The target was small ribosomal subunit protein uS11 from Candidatus Vidania fulgoroideae.

Target sequence: MYKCELYIISTKNNTIVTFKKFKNVVFCKSAGNLKFKGTKKSTPFAAQKLGEFVYNEIKKQNIKEINIKTKGFGPGREAILRVFSSESINIRKISDITPYPHNGCRPKKKRRV

Starting minibinder: EKEPDLSIKEFLYFLRKRREYVEEFFKLYGEEDIIAIEFESENGKYFFTLIKKKGRIRAIIENGKLIKQ

Structure prediction before any mutation:
Amino acid sequence: MYKCELYIISTKNNTIVTFKKFKNVVFCKSAGNLKFKGTKKSTPFAAQKLGEFVYNEIKKQNIKEINIKTKGFGPGREAILRVFSSESINIRKISDITPYPHNGCRPKKKRRV
Amino acid sequence: EKEPDLSIKEFLYFLRKRREYVEEFFKLYGEEDIIAIEFESENGKYFFTLIKKKGRIRAIIENGKLIKQ
């Protein structure tokens, strides 16, 4: 009876993953923690390696079902999500929680005719 | 062997079209301040939900289009 959530934050400089079981943070890991440095931290390759590490950790805990929340538009977003496309973990819900600008989510633009 | 509840491929597809779905949503429901977006699969259907400070607005995705509920 575990509620497991995976939070993926993808910035232009880094990719960061936080895994929770219920209210408890089990781990938080980033591309920097995997010894990628500088601009390498923001690469799809670094995100892929981070995802593989996280996937293996979740599997070690015999977790079969997770929810995913993503934030940001960094280049690692697709790469890390693709790691979880394997069939060994069921993904019940995926959410994108990227914040929108304060003046609304669509700026008023002149009509194009 | 059967399809999972929600596929990562479909989620990535929706993320790529995120701007287009937000624009279509605004045409249907009016302009709002959005905090987050959720995509959800339930009973073989896909949903696009906008989360605001004061609640949620959920639409069904059919044939790549938002359907007002």
């Amino acid at each position: 009876m575990y509620k497991c959530e995976l939070y993926i934050i993808s910035t232009k400089n880094n990719t960061i993953v936080t895994f929770k079981k219920f209210k408890n943070v089990v781990f938080c890991k980033s591309a920097g923690n995997l010894k990628f440095k500088g601009t390498k931290k923001s690469t799809p390759f670094a995100a892929q390696k981070l995802g593989e590490f996280v996937y293996n950790e979740i599997k070690k805990q015999n977790i079969k079902e997770i929810n995913i929340k993503t934030k940001g538009f960094g280049p690692g977003r697709e790469a890390i999500l693709r790691v979880f496309s394997s069939e060994s973990i069921n993904i019940r819900k995926i959410s994108d929680i990227t914040p929108y600008p304060h003046n609304g989510c669509r700026p008023k633009k002149k009509r194009r005719v | 062997e059967k399809e999972p509840d929600l596929s990562i491929k479909e989620f990535l597809y929706f993320l790529r079209k995120r701007r287009e779905y937000v624009e279509e949503f605004f045409k249907l429901y009016g302009e709002e301040d959005i905090i987050a977006i959720e995509f959800e699969s339930e009973n073989g259907k896909y949903f696009f939900t906008l989360i605001k400070k004061k609640g949620r607005i959920r639409a069904i995705i059919e044939n790549g289009k938002l359907i007002k509920q």

Nothing was measured in the laboratory: every structure and outcome described here was a computational prediction.

## Candidate 1: positions 1 and 11

With E1→Q and F11→M, the binder's predicted engagement with the target intensified greatly, and both swaps entered the running best. Position 1 had no steady contact in either form. In the binder's first helix, F11 had rested against target L81, I94 and S95, whereas M11 exchanged S95 for I91. The pose shifted, and binder L6 gained a backbone hydrogen bond with target I91. Flexible methionine may have fitted this hydrophobic patch better than a rigid ring, although neither swap was tested alone.

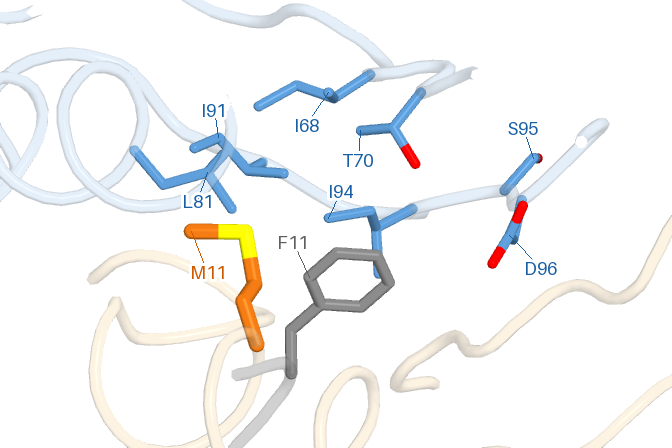
F11→M beside target L81, I91, I94 and S95, with the old side chain in gray, the new in orange and target residues in blue. Throughout, dashed lines are the polar contacts of just the one model drawn; the text follows the consensus of the predictions, so the two can differ.

## Candidate 2: positions 8 and 39

When I8→V and F39→Y were modeled, the complex was stabilized, and both were carried forward. In the first helix, V8 kept isoleucine's contacts with target L81, R82 and S85 and added F84, perhaps because the smaller side chain sat closer. In the first strand, Y39 retained phenylalanine's packing and backbone hydrogen bond with target I94. The credit could not be divided between the swaps.

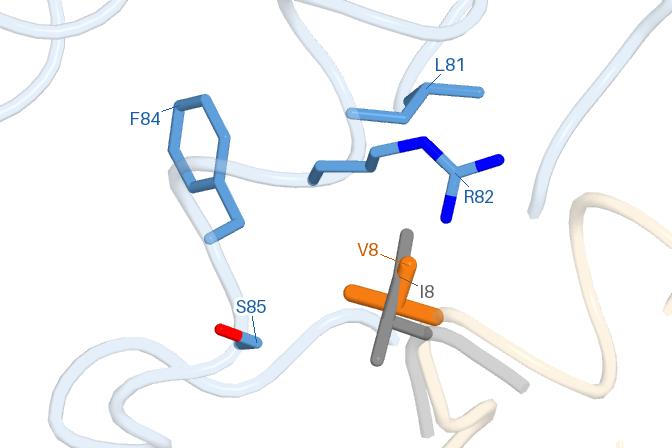
I8→V with target L81, R82, F84 and S85.

## Candidate 3: positions 26 and 32

The F26→M, E32→D variant was predicted to be a far worse binder than the running best and was discarded. Neither the helical position 26 nor the loop position 32 touched the target steadily, before or after. The contacts did not explain the loss.

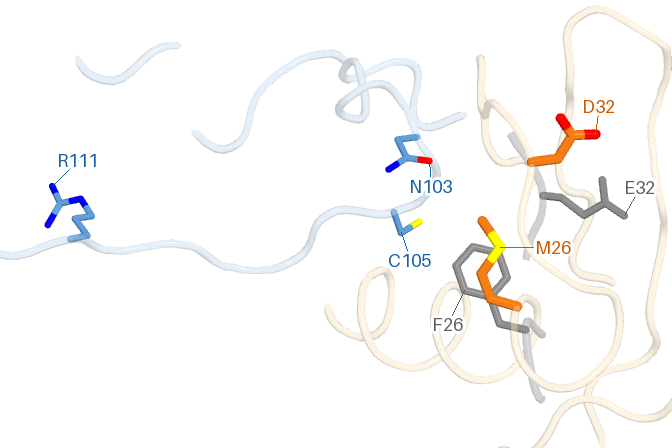
F26→M and E32→D, shown with target N103, C105 and R111.

## Candidate 4: positions 4 and 60

With P4→D and I60→L, predicted engagement remained about steady, and neither swap was kept. Binder D4 grazed target R92, where proline had made no lasting contact, while position 60 in the third strand stayed out of the interface. So marginal an approach between opposite charges apparently added little.

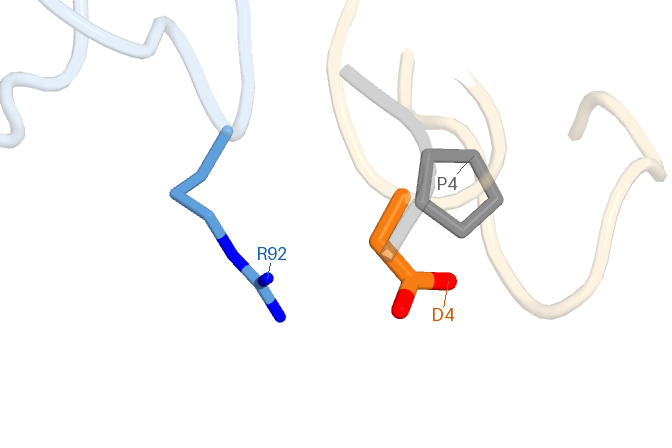
P4→D with target R92.

## Candidate 5: positions 18 and 34

Modeling R18→S with I34→G strongly destabilized the complex, so the running best stood. From the first helix, R18 had lain against target F73, T98 and Y100, formed a salt bridge with D96 and hydrogen-bonded to the backbone of T98 and P99. Serine kept only hydrogen bonds to D96 and Y100. In a binder loop, G34 replaced isoleucine's packing against target Y100 with a backbone hydrogen bond. The new polar contacts probably could not compensate for the lost charge and bulk.

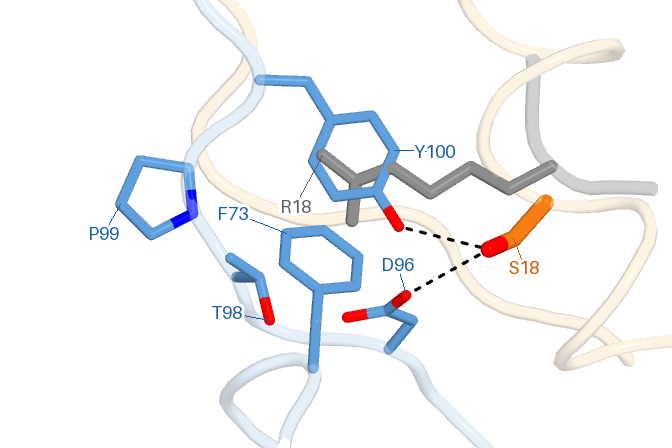
R18→S with target F73, D96, T98, P99 and Y100.

## Candidate 6: positions 12 and 31

The L12→I, E31→V variant was computed to bind far worse than the running best and was set aside. Helical L12 had touched target E78, L81 and R82, and isoleucine lost L81. Loop position 31 made no steady contact with either side chain. The missing hydrophobic contact was a possible cause, but an indirect effect of V31 was also plausible.

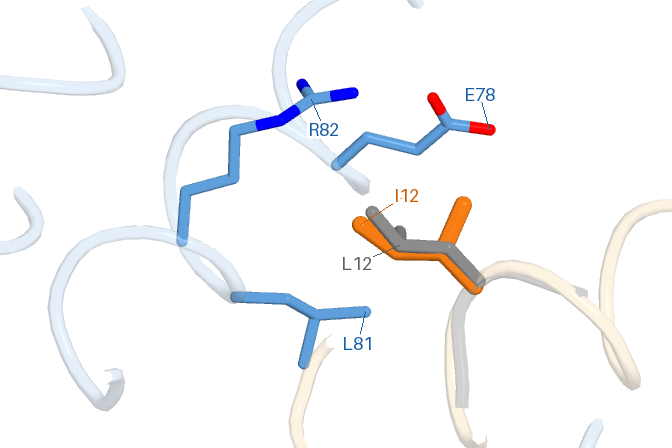
L12→I with target E78, L81 and R82.

## Candidate 7: positions 22, 26 and 32

With V22→I, F26→M and E32→D, predicted engagement faded sharply, and the swaps were dropped. In the first helix, I22 leaned on target Y100 as valine had, and M26 now brushed the same ring. Binder position 32 still had no partner. The contacts again offered no explanation, but the result resembled candidate 3, casting suspicion on the shared pair of swaps.

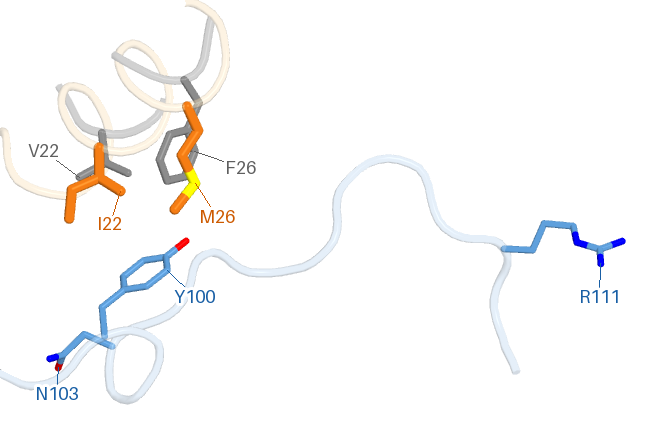
V22→I and F26→M, shown with target Y100, N103 and R111.

## Candidate 8: positions 4, 18 and 26

When P4→D, R18→S and F26→M were modeled, the complex was destabilized, and none was retained. Binder D4 gained a hydrogen bond to target R92 involving the backbone, and M26 made no steady contact. Binder S18 merely grazed target D96, giving up arginine's salt bridge and its hold on the adjoining target loop. That was the most visible loss, though M26 may have contributed.

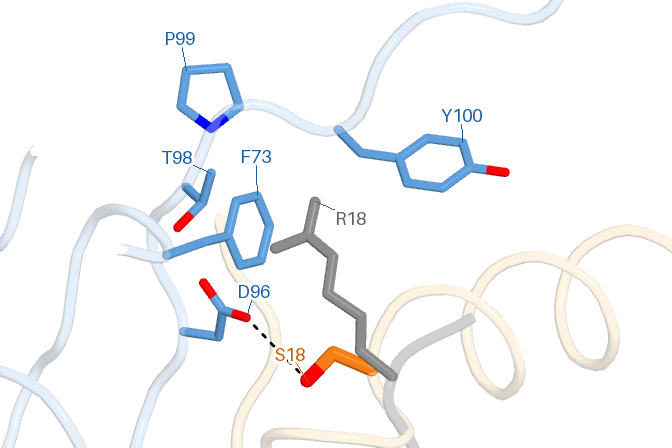
R18→S with target D96 and the loop residues F73, T98, P99 and Y100.

## Candidate 9: positions 5, 18 and 43

The D5→A, R18→S, N43→D variant was a worse predicted binder than the running best, which stayed in place. Binder A5 met target N90 as aspartate had, and loop position 43 remained free of the target. Binder S18 only skimmed target D96 and Y100. Serine had now accompanied a decline in three different combinations, suggesting that arginine's reach and charge mattered.

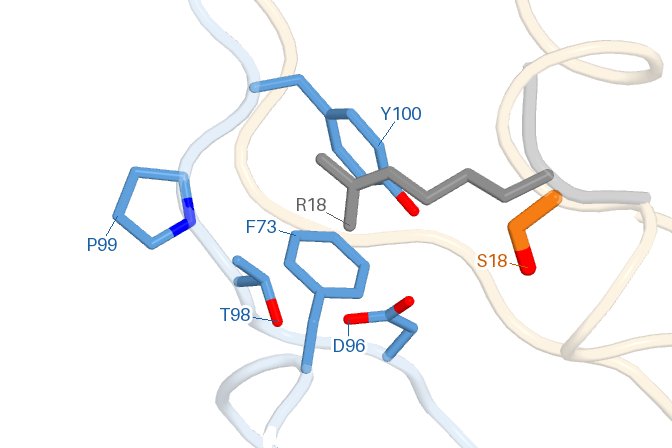
R18→S shown against target F73, D96, T98, P99 and Y100.

## Candidate 10: positions 8 and 38

With V8→T and E38→Y, predicted engagement fell steeply, and the variant was rejected. No reliable pose emerged, so its contacts could not be read. Binder V8 had nestled among target L81, R82, F84 and S85, while E38, in the first strand, had touched target S95 and formed a salt bridge with K93. Either a hydroxyl in a largely hydrophobic site or the loss of the acid could have been responsible.

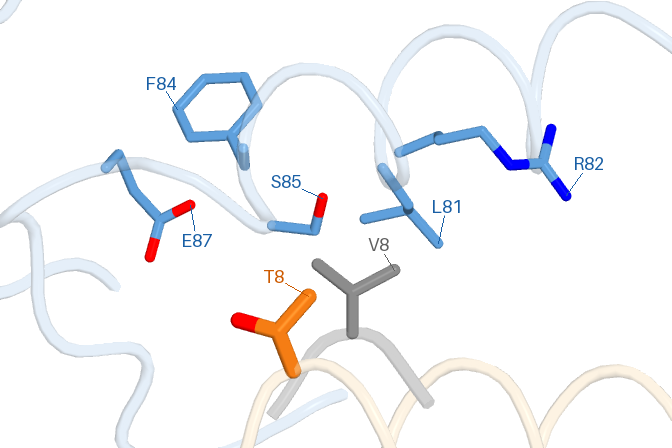
V8→T with target L81, R82, F84, S85 and E87.

## Candidate 11: positions 4, 5 and 9

Modeling P4→D, D5→T and K9→E stabilized the complex, and all three joined the running best. In the binder's opening loop, D4 grazed target R92 and T5 preserved the contact with N90. Helical K9 had lacked a steady partner, whereas E9 formed a salt bridge with target R82. Binder L15 also reached target T70. Placing an acid near the target's arginine plausibly helped, but its effect was not isolated.

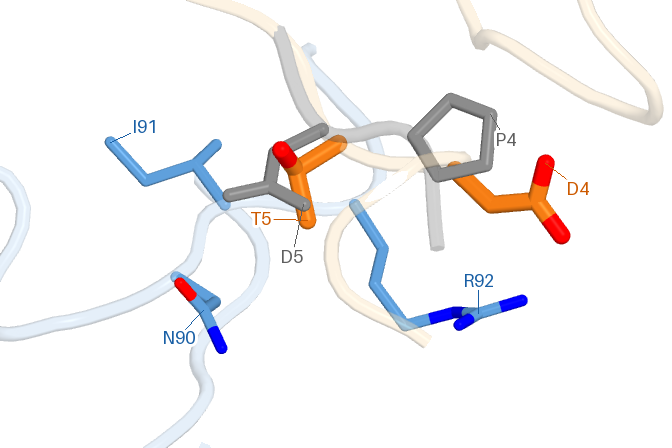
D5→T and P4→D with target N90, I91 and R92.

## Candidate 12: positions 11 and 15

The M11→L, L15→Y variant was predicted to bind far worse than the running best and was not pursued. Binder L11 kept target L81 and I94 but lost I91. Further along the helix, Y15 retained leucine's contacts with target T70, R77, I94 and D96 and added a hydrogen bond to T70. However, binder L6, V8 and R18 lost packing against target I94, R82 and D96, respectively. The larger ring, the branched residue at 11, or both may have unsettled the helix's fit.

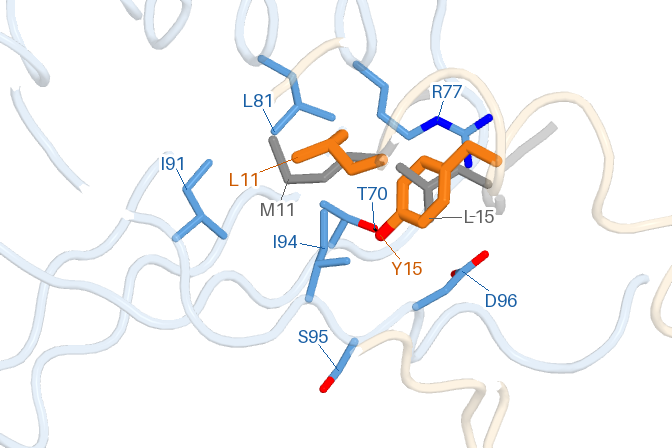
L15→Y and M11→L with target T70, R77, L81, I91, I94 and D96.

## Candidate 13: positions 12 and 35

With L12→I and I35→E, predicted engagement held roughly steady, and the running best was unchanged. Binder I12 again lost target L81 while keeping E78 and R82, and strand position 35 only brushed target I97 with either side chain. Losing L81 was therefore not always costly. The decline in candidate 6 may have reflected E31→V or the earlier sequence background.

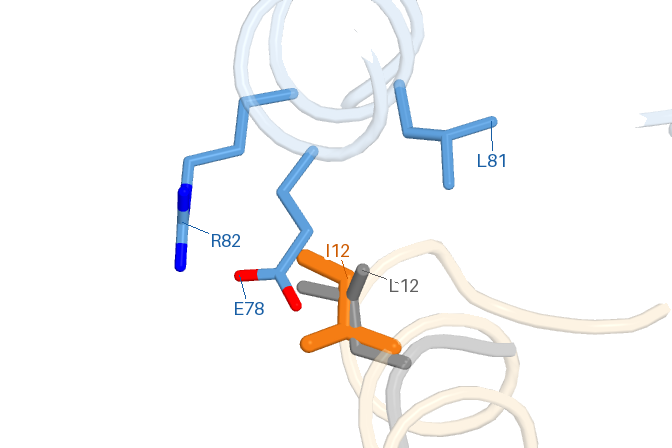
L12→I beside target E78, L81 and R82.

## Candidate 14: positions 41 and 52

When S41→A and K52→T were modeled, the complex was essentially unaffected, and neither was adopted. Binder S41 had only just reached target R92, whereas A41 formed a backbone hydrogen bond with it, extending the strand pairing. Loop position 52 had no steady contact either way. The extra bond brought no evident benefit.

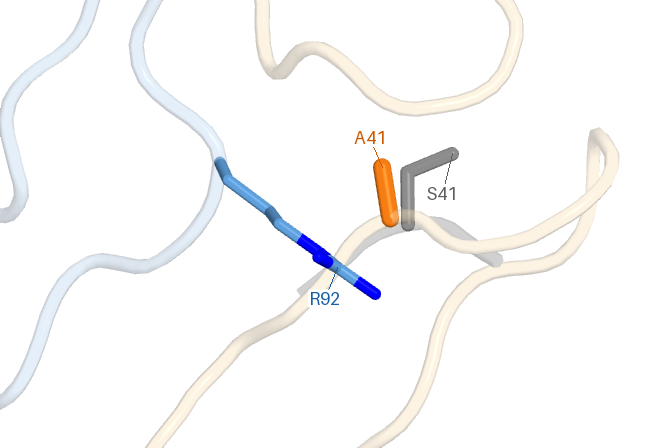
S41→A with target R92.

## Candidate 15: positions 5 and 9

The T5→V, E9→R variant was predicted to be about as good a binder as the running best, which was retained. Binder V5 touched target N90 as threonine had, while R9 gave up the salt bridge with target R82. Unless valine compensated, that bridge was dispensable, which weakened it as the explanation for candidate 11.

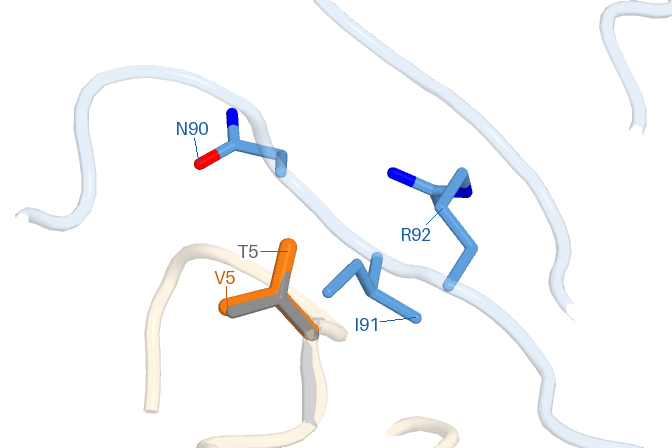
T5→V with target N90, I91 and R92.

## Candidate 16: positions 9, 35 and 39

With E9→L, I35→T and Y39→F, predicted engagement faded, and the swaps were abandoned. Binder L9 lost the bridge to target R82, T35 still skimmed target I97, and F39 kept tyrosine's contacts with target I94. Elsewhere, binder L15 lost target T70 and D96, and binder R18 lost its packing on target T98. Since candidate 15 had tolerated losing the bridge, these indirect changes may have mattered more.

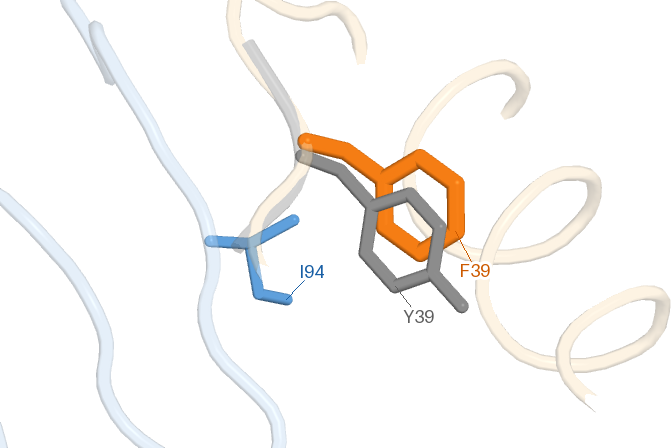
Y39→F with target I94.

## Candidate 17: positions 6 and 15

Modeling L6→F with L15→V destabilized the complex, and neither swap was kept. In the opening loop, F6 preserved leucine's backbone hydrogen bond with target I91 and its contacts with R92, K93 and I94, while adding packing on I91. The shorter V15 kept target R77 and gained L81 but lost T70, I94 and D96. Binder E9 also lost its bridge to target R82. Valine probably underfilled its site, although the bulkier F6 may have shared the blame.

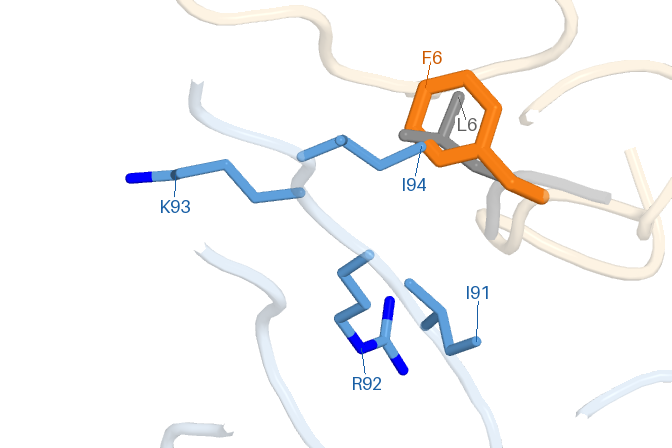
L6→F with target I91, R92, K93 and I94.

## What the predictions favored

The best design overall was candidate 11, which carried E1→Q, P4→D, D5→T, I8→V, K9→E, F11→M and F39→Y. Its interface was confidently modeled, and it was predicted to bind far better than the starting design.

Final sequence: QKEDTLSVEEMLYFLRKRREYVEEFFKLYGEEDIIAIEYESENGKYFFTLIKKKGRIRAIIENGKLIKQ

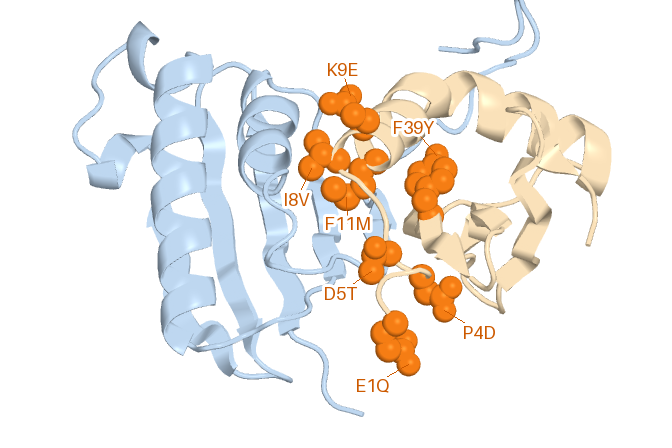
The whole final complex, with the target in pale blue, the binder in pale orange and side chains that differ from the start as orange spheres.

The predictions favored a helix presenting moderately sized hydrophobic side chains to the target surface around L81, F84, I91 and I94. Binder V8, M11, L12 and L15 filled this role, supported by L6 in the preceding loop. Beside them, binder I37 and Y39 paired through their backbones with target D96 and I94, while binder V22 and I34 lay against target Y100.

Among charged residues, the best support was for a long, basic side chain at binder position 18, where arginine reached both target D96 and the loop from T98 to Y100. Binder E38 and R16 complemented target K93 and E78, respectively, whereas the bridge from binder E9 to target R82 appeared optional.

Because swaps always came in groups, the cautions applied to combinations. The predictions disfavored those that shortened binder R18, replaced L15 with a larger or smaller residue, or made position 8 polar while removing the acid at 38. They also disfavored F26→M with E32→D, despite little direct contact, and an added hydrogen bond did not make up for lost packing.